The target is a phosphopantetheine binding protein from Actinomycetes, possibly a single domain of it: MTEAEFKEALAEFTTKTADELLMSDDLSELGVDSIAVYEFVMKIEDVVGRQDIEVTDTVSNLQDLYDRVLEAAEQHA

The starting binder is a nanobody: QVQLVESGGRLVQTGGSLRLSCAASGDVDSLDVTGWFRQAPGKEREFVAAIDLKKDEPYYADSVAGRFTISRDNAKNTVALQMNSLKPEDTAIYYCAALALPGEWGFSFYWGQGTQVTVSS

Predicted structure:
Amino acid sequence: MTEAEFKEALAEFTTKTADELLMSDDLSELGVDSIAVYEFVMKIEDVVGRQDIEVTDTVSNLQDLYDRVLEAAEQHA
Amino acid sequence: QVQLVESGGRLVQTGGSLRLSCAASGDVDSLDVTGWFRQAPGKEREFVAAIDLKKDEPYYADSVAGRFTISRDNAKNTVALQMNSLKPEDTAIYYCAALALPGEWGFSFYWGQGTQVTVSS
């Protein structure tokens, strides 16, 4: 998954468009709540797989979330 | 670790009703959201309904709003989906899924094995 694809997938759960998202943006400031994360993970299931996913690292901004998605995708592939 | 087990899927007639259950076991106190997704043959997975367990707030896809009701039974660690006014397009495998957000924005996501719902015309 590219950075552009990640922003496109996440944007609908934020107050910004994909073009407005910065990888340094804080998730809390974008209005990303638990339901948003829940639907986002379902939306990208083809990338991360349907297996149980556990990510224990701190995730505070878009870059952190993207890094965790890439790690999950590598384990799936 | 959390395990999810779905039950209640079966064949029903158009206009009928069905109740699905998702039983959670393991570290269930860590869960923030539990809900349902569905996938029909040859189609992409579709969000159906979820409940924010911390706020006790349900959320529904537009396609099921007013027909389906999600609820929780904390005493049994179960989440139920009451499905009314069923249509053939509701035919799918229904998956329970759950999200845990452990305090520092890390996450865990768990899937059940699915239960088949078939709505005949």
């Amino acid at each position: 998954m590219t950075e552009a694809e990640f922003k496109e997938a996440l944007a609908e759960f934020t107050t910004k468009t994909a073009d407005e998202l910065l990888m340094s943006d804080d998730l809390s400031e974008l209005g990303v709540d638990s339901i948003a994360v829940y639907e986002f993970v379902m939306k990208i299931e083809d990338v991360v797989g349907r297996q149980d996913i556990e990510v224990t690292d701190t995730v505070s901004n878009l870059q952190d979330l993207y890094d965790r998605v890439l790690e999950a995708a590598e384990q799936h592939a | 670790q959390v395990q999810l087990v779905e039950s209640g899927g079966r064949l029903v007639q158009t206009g009928g009703s069905l109740r699905l259950s998702c039983a959670a076991s393991g570290d269930v106190d860590s869960l923030d959201v539990t809900g349902w997704f569905r996938q029909a043959p040859g189609k992409e997975r579709e969000f159906v309904a979820a409940i924010d367990l911390k706020k006790d707030e349900p959320y529904y896809a537009d396609s099921v709003a007013g027909r389906f009701t999600i609820s929780r039974d904390n005493a049994k660690n179960t989440v139920a989906l009451q499905m009314n006014s069923l249509k053939p397009e509701d035919t799918a495998i229904y998956y329970c899924a759950a999200l845990a957000l452990p305090g520092e924005w890390g996450f865990s996501f768990y899937w059940g094995q699915g239960t088949q719902v078939t709505v005949s015309s």

Residues are numbered sequentially along each chain, with no antibody scheme. The site centres on a target helix bearing S34, I35, V37, Y38, V41 and M42, beside a target loop running from Q51 to V59. The nanobody meets the helix with its framework and CDR loops, while CDR3 also lies along the target loop.

All structures and binding effects here come from computation, and none has been measured. Each step makes one or more swaps in the running best, initially the starting binder, and is compared with it.

Problem: How would you rate G106->W with F109->L as a change to binding?

Solution: Beneficial, by prediction, and the pair enters the running best. In CDR3, G106 only grazes the target loop, whereas W106 rests on target T56. L109 keeps the phenylalanine's contacts with target Y38 and V41 and adds M42, but loses a backbone hydrogen bond to target I53. Binder R45 trades target E45 for D46 as its salt bridge partner. Better nonpolar packing may explain the gain, though neither swap is tested alone.

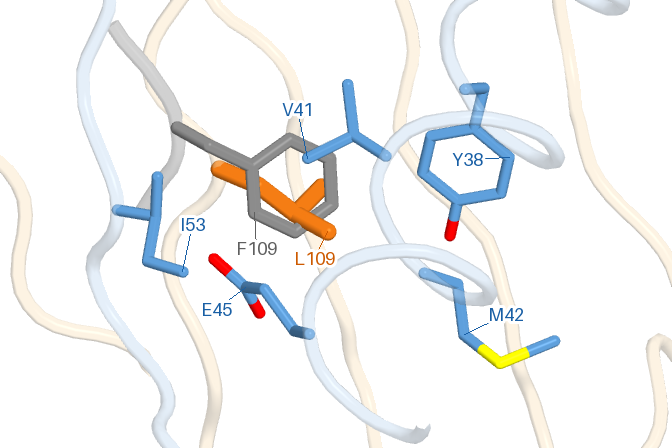
F109->L near target Y38, V41, M42, E45 and I53, with the old side chain gray, the new one orange and target residues blue. In every panel, a dashed line is a polar contact in that particular model; the discussion ignores those that don't recur across predictions.

Problem: If we make V33->Y and W106->T, do we lose affinity?

Solution: Yes, predicted affinity falls, so both are dropped. In CDR1, Y33 keeps the valine's contacts with target S34, I35 and Y38 and adds a hydrogen bond to S34. Binder D52 loses its own bond to that serine, and binder L99 leaves target V37. T106 still touches target T56. The tyrosine may simply displace a useful partner, but either swap could be responsible.

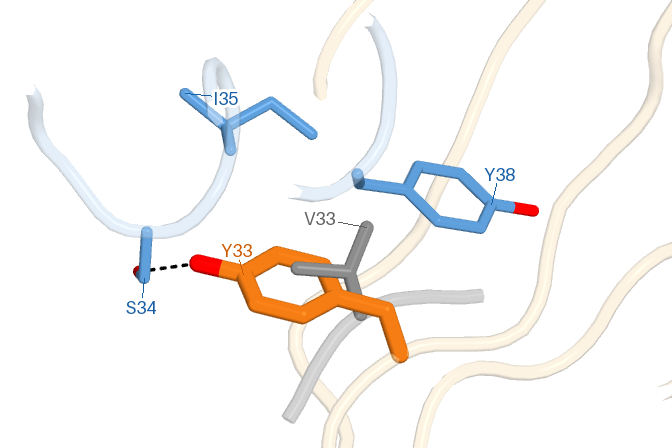
V33->Y beside target S34, I35 and Y38.

Problem: In what direction, if any, would G35->F with W105->F move binding?

Solution: Sharply downward in the prediction, which finds no reliable pose. Binder G35 has a backbone hydrogen bond to target Y38, and W105 in CDR3 nestles among target L10, L27, V32, F40 and L65. A ring at 35 could crowd the tyrosine, and a smaller ring at 105 could underfill that greasy pocket. The two effects cannot be separated, and neither swap is kept.

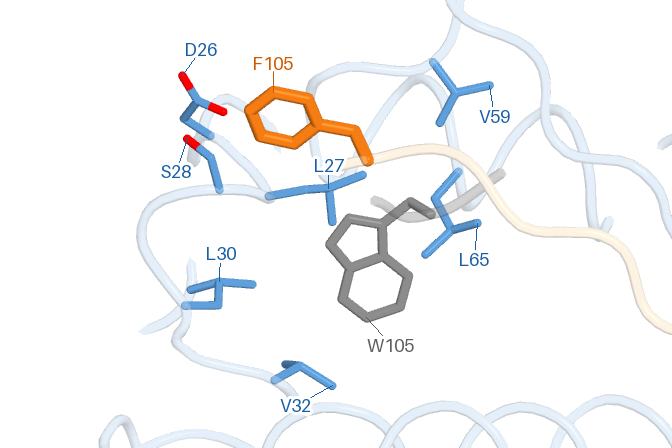
W105->F near target L27, L30, V32, V59 and L65.

Problem: Is D32->N a good idea or a bad idea for binding?

Solution: A bad idea here: predicted binding drops steeply, and the swap is discarded. D32, in CDR1, has no lasting contact with the target, and the asparagine version cannot be placed with confidence. The contacts do not explain this result.

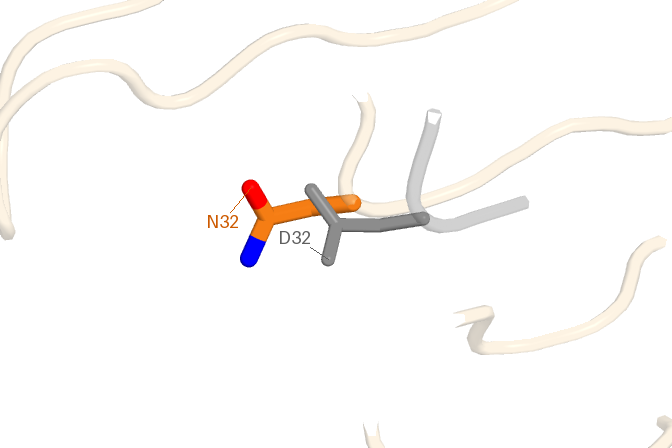
D32->N, with no target residue close enough to be drawn.

Problem: After the S108->R swap, does binding to the target go down?

Solution: No, it is predicted to go up, and R108 joins the running best. The CDR3 serine merely rests against target E54, while arginine forms salt bridges with target D52 and E54. A long, positive side chain plausibly suits this acidic stretch of loop. Binder W105 also gains target V59 and F107 gains target L65, although binder R45 loses its salt bridge to target D46.

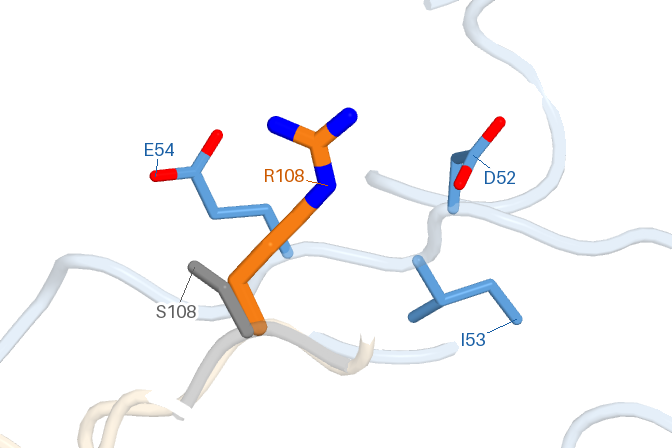
S108->R beside target D52, I53 and E54.

Problem: Does A98->W strengthen binding to the target?

Solution: Yes, it strengthens modelled binding and is carried forward. Alanine and tryptophan alike only brush target Y38 from this CDR3 position, and binder V33 loses contact with target I35. The contacts offer no explanation. Perhaps the large ring supports the binder's own loop.

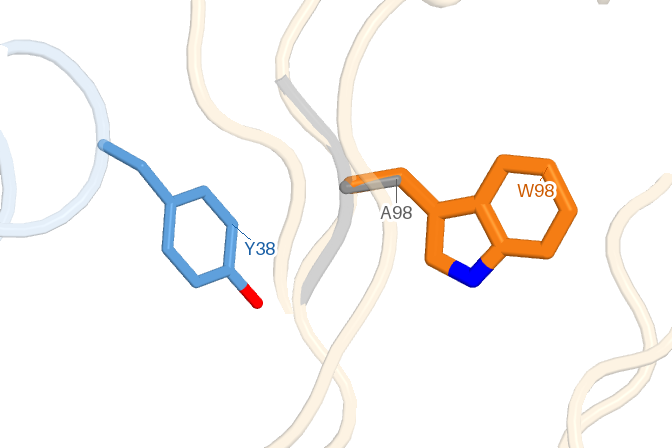
A98->W near target Y38.

Problem: How would you rate G35->D as a change to binding?

Solution: Very harmful, by prediction, so glycine stays. D35 still hydrogen bonds to target Y38, but the pose shifts. Binder W36 loses its backbone bond to Y38, and binder V33 leaves target S34 and Y38. A salt bridge from binder R45 to target E45 and a hydrogen bond from binder Y95 to target R50 do not make up for this. Together with step 3, this suggests that the tyrosine needs the space glycine leaves.

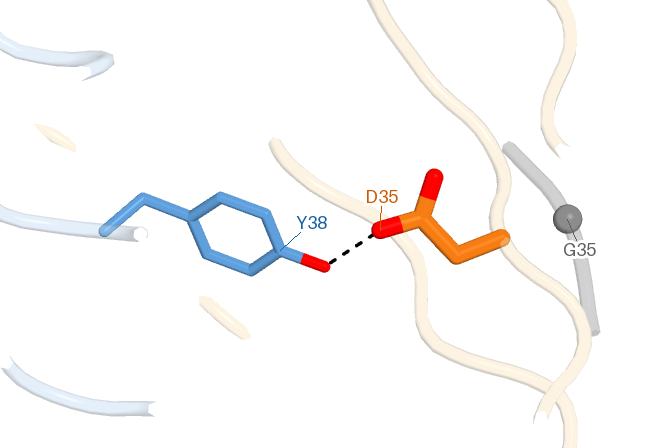
G35->D beside target Y38, with the old binder laid onto the new pose.

Problem: If we make W106->V, do we lose affinity?

Solution: No, we are predicted to gain it, and V106 enters the running best. Valine rests on target T56 just as tryptophan does, while binder L101 loses target V37 and W105 loses target V59. No new contact accounts for the gain, but the large ring seems unnecessary here.

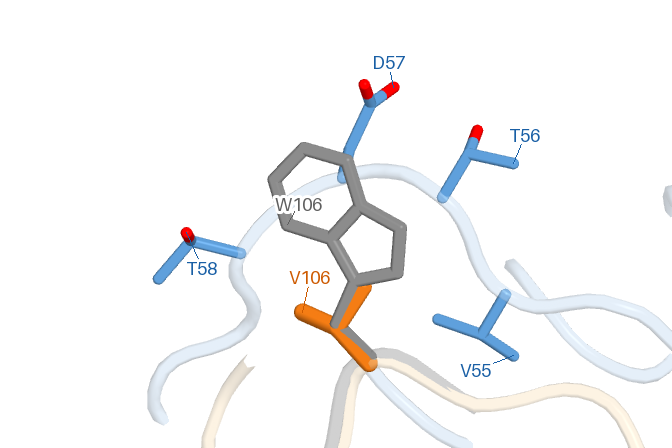
W106->V beside target V55, T56, D57 and T58.

Problem: In what direction, if any, would D32->N, A100->R, G103->E and E104->M together move binding?

Solution: Upward, the prediction says, and all four are carried forward. In CDR3, G103 has no steady partner, whereas E103 lies against target T58 and hydrogen bonds to it. E104 hardly reaches target L27 and S28, whereas M104 settles on target D33 and V37. Methionine avoids bringing a negative charge to the aspartate and offers the valine a nonpolar surface. Binder positions 32 and 100 make no lasting contact before or after.

The new contacts are plausible contributors, but no single swap can be credited. D32->N, so damaging to the prediction in step 4, is tolerated in this setting.

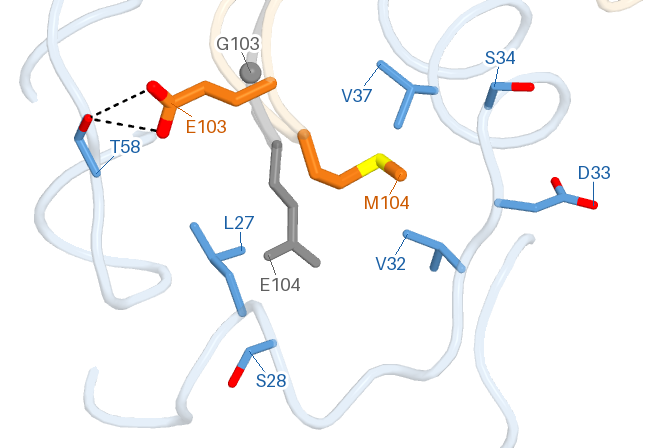
E104->M and G103->E near target L27, S28, D33, V37 and T58.

Problem: Are N32->D, T34->M, M104->L and F107->W together a good idea or a bad idea for binding?

Solution: A bad idea; predicted binding drops, and the set is discarded. Binder position 32 stays clear of the target, and 34 still only grazes target Y38. L104 adds target V32 to the methionine's partners. W107 keeps the phenylalanine's hold on target V41 and V55, gains V37, I53 and V69, and loses L65. Binder V33 leaves target S34. Wider contact need not mean a better fit, though the cause cannot be assigned to one swap.

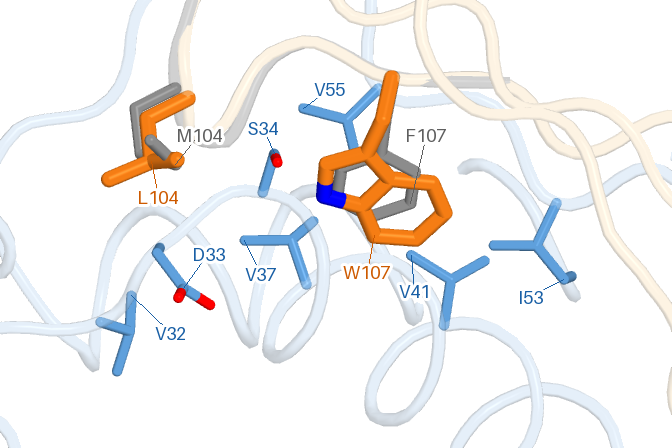
F107->W and M104->L near target V32, D33, V37, V41, I53 and V55.

Problem: After the Y59->F swap, does binding go down?

Solution: No, it stays about level in the prediction, and the running best keeps tyrosine. Either ring at this CDR2 position leans on target I35, so the hydroxyl appears to add little.

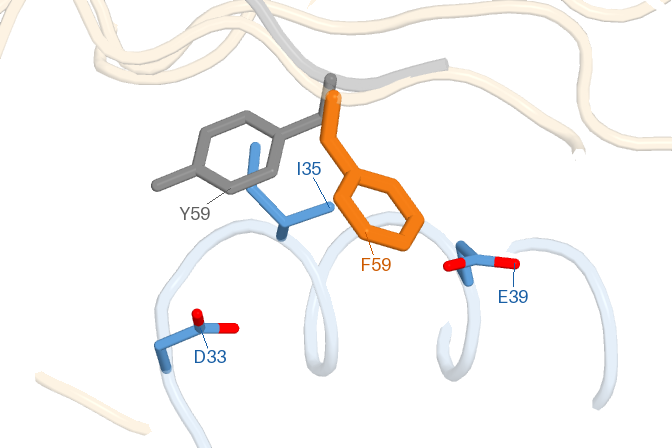
Y59->F near target D33, I35 and E39.

Problem: Does Y59->H strengthen binding?

Solution: No, predicted binding stays about the same, and tyrosine again remains. Histidine is smaller and more polar, yet it also rests on target I35. This contact seems to accept different flat rings.

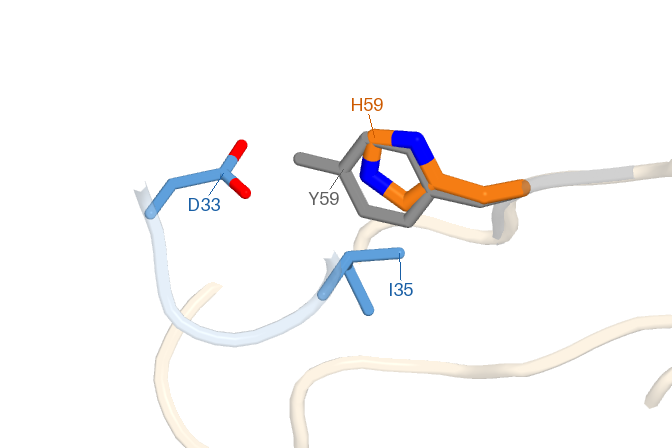
Y59->H near target D33 and I35.

Problem: How would you rate A97->F as a change to binding?

Solution: Very harmful, by prediction, and it is not kept. A97, at the base of CDR3, touches target Y38 and hydrogen bonds to it through the backbone. F97 keeps the touch but loses the bond, and binder G35 loses its bond to Y38 too. Binder R45 and F47 leave target M42 and E39, respectively. Salt bridges from binder R45 to target D46 and binder K55 to target D33 fail to compensate. The ring probably crowds the tyrosine's slot.

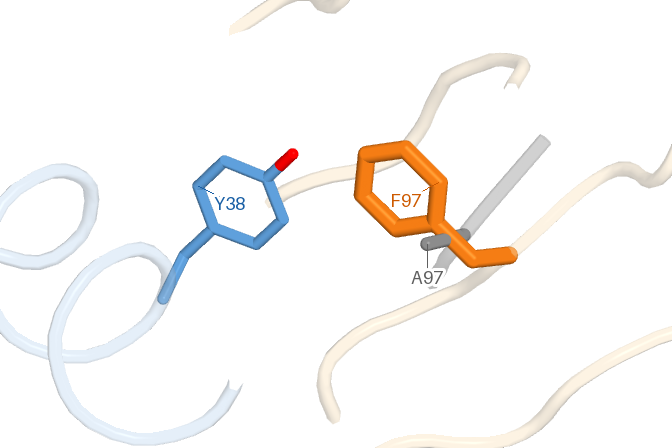
A97->F beside target Y38.

Problem: If we make D52->T, do we lose affinity?

Solution: Yes, predicted affinity falls steeply, so aspartate stays. Binder D52, in CDR2, hydrogen bonds to target S34, and with threonine no dependable pose emerges. A neutral, branched side chain may be unable to replace the carboxylate as the serine's partner.

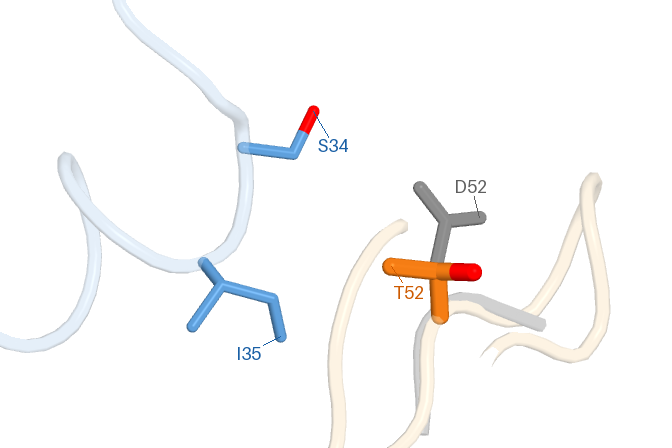
D52->T near target S34 and I35.

Problem: In what direction, if any, would L109->V move binding?

Solution: Downward, by prediction, and leucine is retained. Binder L109 spans target Y38, V41 and M42, while valine reaches only V41. It is probably too short to cover this nonpolar face of the helix.

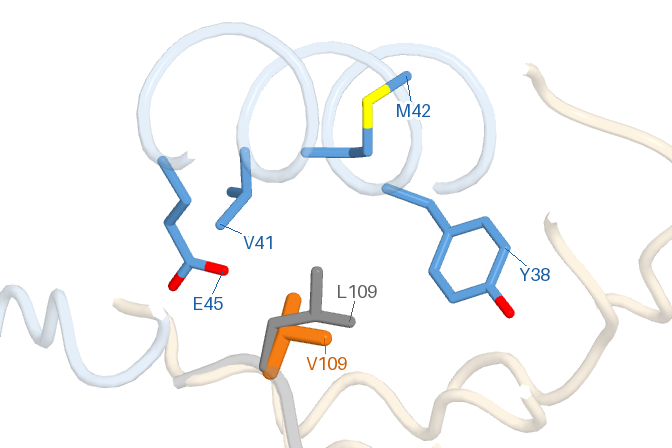
L109->V near target Y38, V41, M42 and E45.

Problem: Is F107->L a good idea or a bad idea for binding?

Solution: A bad idea; predicted binding drops sharply, and the swap is discarded. Binder F107 fits against target V41, V55 and L65 and pairs its backbone with that of V55. The leucine version has no convincing pose. Being nonpolar seems insufficient here, and the ring's size and flat shape probably matter.

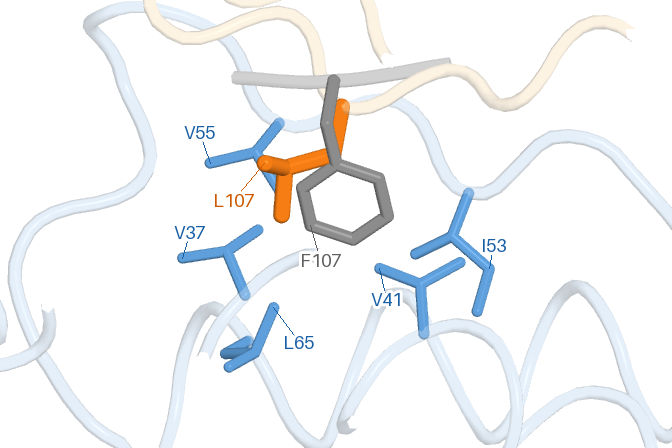
F107->L among target V37, V41, I53, V55 and L65.

Problem: After V33->T, A50->P, D52->N and Y59->D, does binding go down?

Solution: Yes, it is predicted to go far down, with no trustworthy pose, and none is kept. In the running best, binder V33 touches target S34 and Y38, A50 touches Y38, D52 bonds to S34, and Y59 covers I35. The swaps bring polarity to nonpolar contacts, remove the carboxylate at 52 and introduce a proline that could distort the backbone. Any of these might contribute.

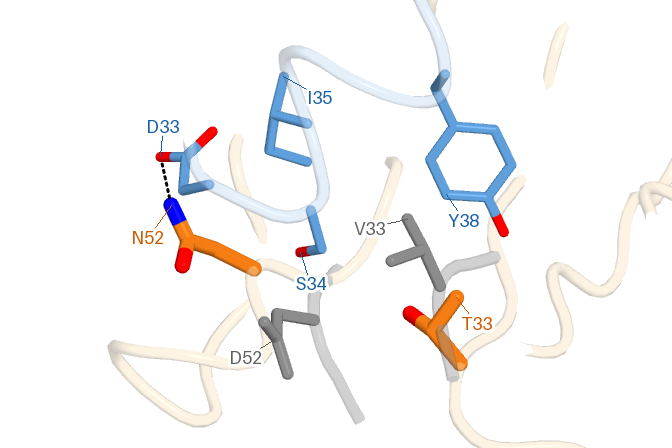
V33->T and D52->N near target D33, S34, I35 and Y38.

Problem: Do D52->E, Y59->W, V106->I and L109->F together strengthen binding?

Solution: No, modelled binding gets much weaker, and the running best stands. E52 still bonds to target S34, and W59 still covers target I35. I106 extends from target T56 to D57 and T58. F109 keeps the leucine's partners and restores the backbone bond to target I53. However, binder E103 loses its bond to target T58, F107 trades target L65 for I53, and W111 leaves target M42. The added bulk may unsettle neighbouring residues, but no swap is isolated.

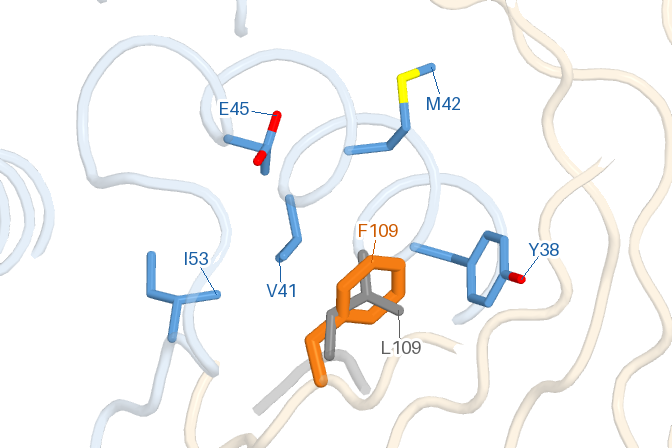
L109->F near target Y38, V41, M42, E45 and I53.

Problem: How would you rate F107->L with L109->F as a change to binding?

Solution: Very harmful, by prediction, and both are dropped. Binder F107 sits against target V41, V55 and L65, and L109 against target Y38, V41 and M42. Exchanging the two side chains leaves no credible pose. F107->L does this alone in step 16, so a ring at 109 apparently cannot stand in for the one at 107.

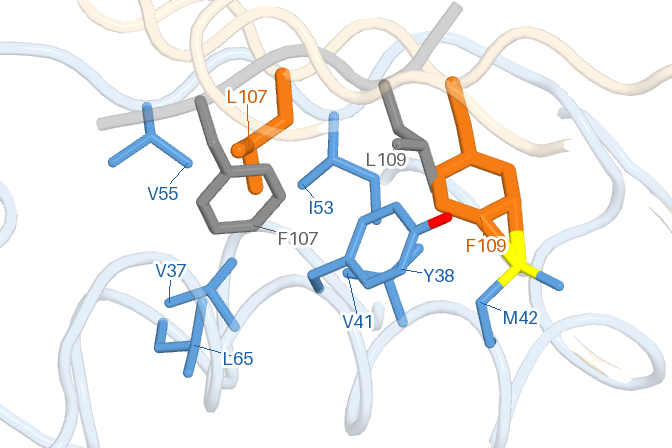
F107->L and L109->F near target Y38, V41, M42, V55 and L65.

The overall best is the design from step 9, which has a confidently modelled interface and is predicted to bind far better than the start. It carries D32->N, A98->W, A100->R, G103->E, E104->M, G106->V, S108->R and F109->L.

Its sequence is: QVQLVESGGRLVQTGGSLRLSCAASGDVDSLNVTGWFRQAPGKEREFVAAIDLKKDEPYYADSVAGRFTISRDNAKNTVALQMNSLKPEDTAIYYCAWLRLPEMWVFRLYWGQGTQVTVSS

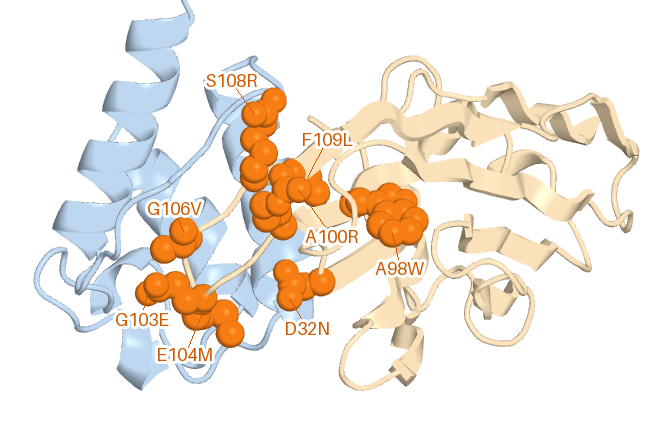
The whole final complex, with the target pale blue, the binder pale orange and side chains that differ from the start as orange spheres.

For this target, the predictions favor leaving room for its Y38. Binder G35 and A97 stay small, allowing the backbone at 35, 36 and 97 to hydrogen bond to the tyrosine, while binder F37, F47, A50 and L99 surround it. Nearby, they favor aspartate at binder position 52 for target S34. At 59, tyrosine, phenylalanine and histidine serve about equally against target I35.

In CDR3, they favor well-fitted nonpolar side chains: W105 in the pocket around target L27, F40 and L65, phenylalanine at 107 between target V41 and V55, leucine at 109 across the helix, and a compact valine at 106 on target T56. Arginine at 108 complements the acidic loop at target E54. Binder W98 is favored without a clear contact to explain it, and E103 and M104 are supported only as part of a group.

The predictions disfavor bulk or charge in the slot for target Y38, threonine at binder position 52, and smaller side chains at 107 or 109. They also warn against judging a swap by its new contacts alone, since these can come at the cost of existing ones.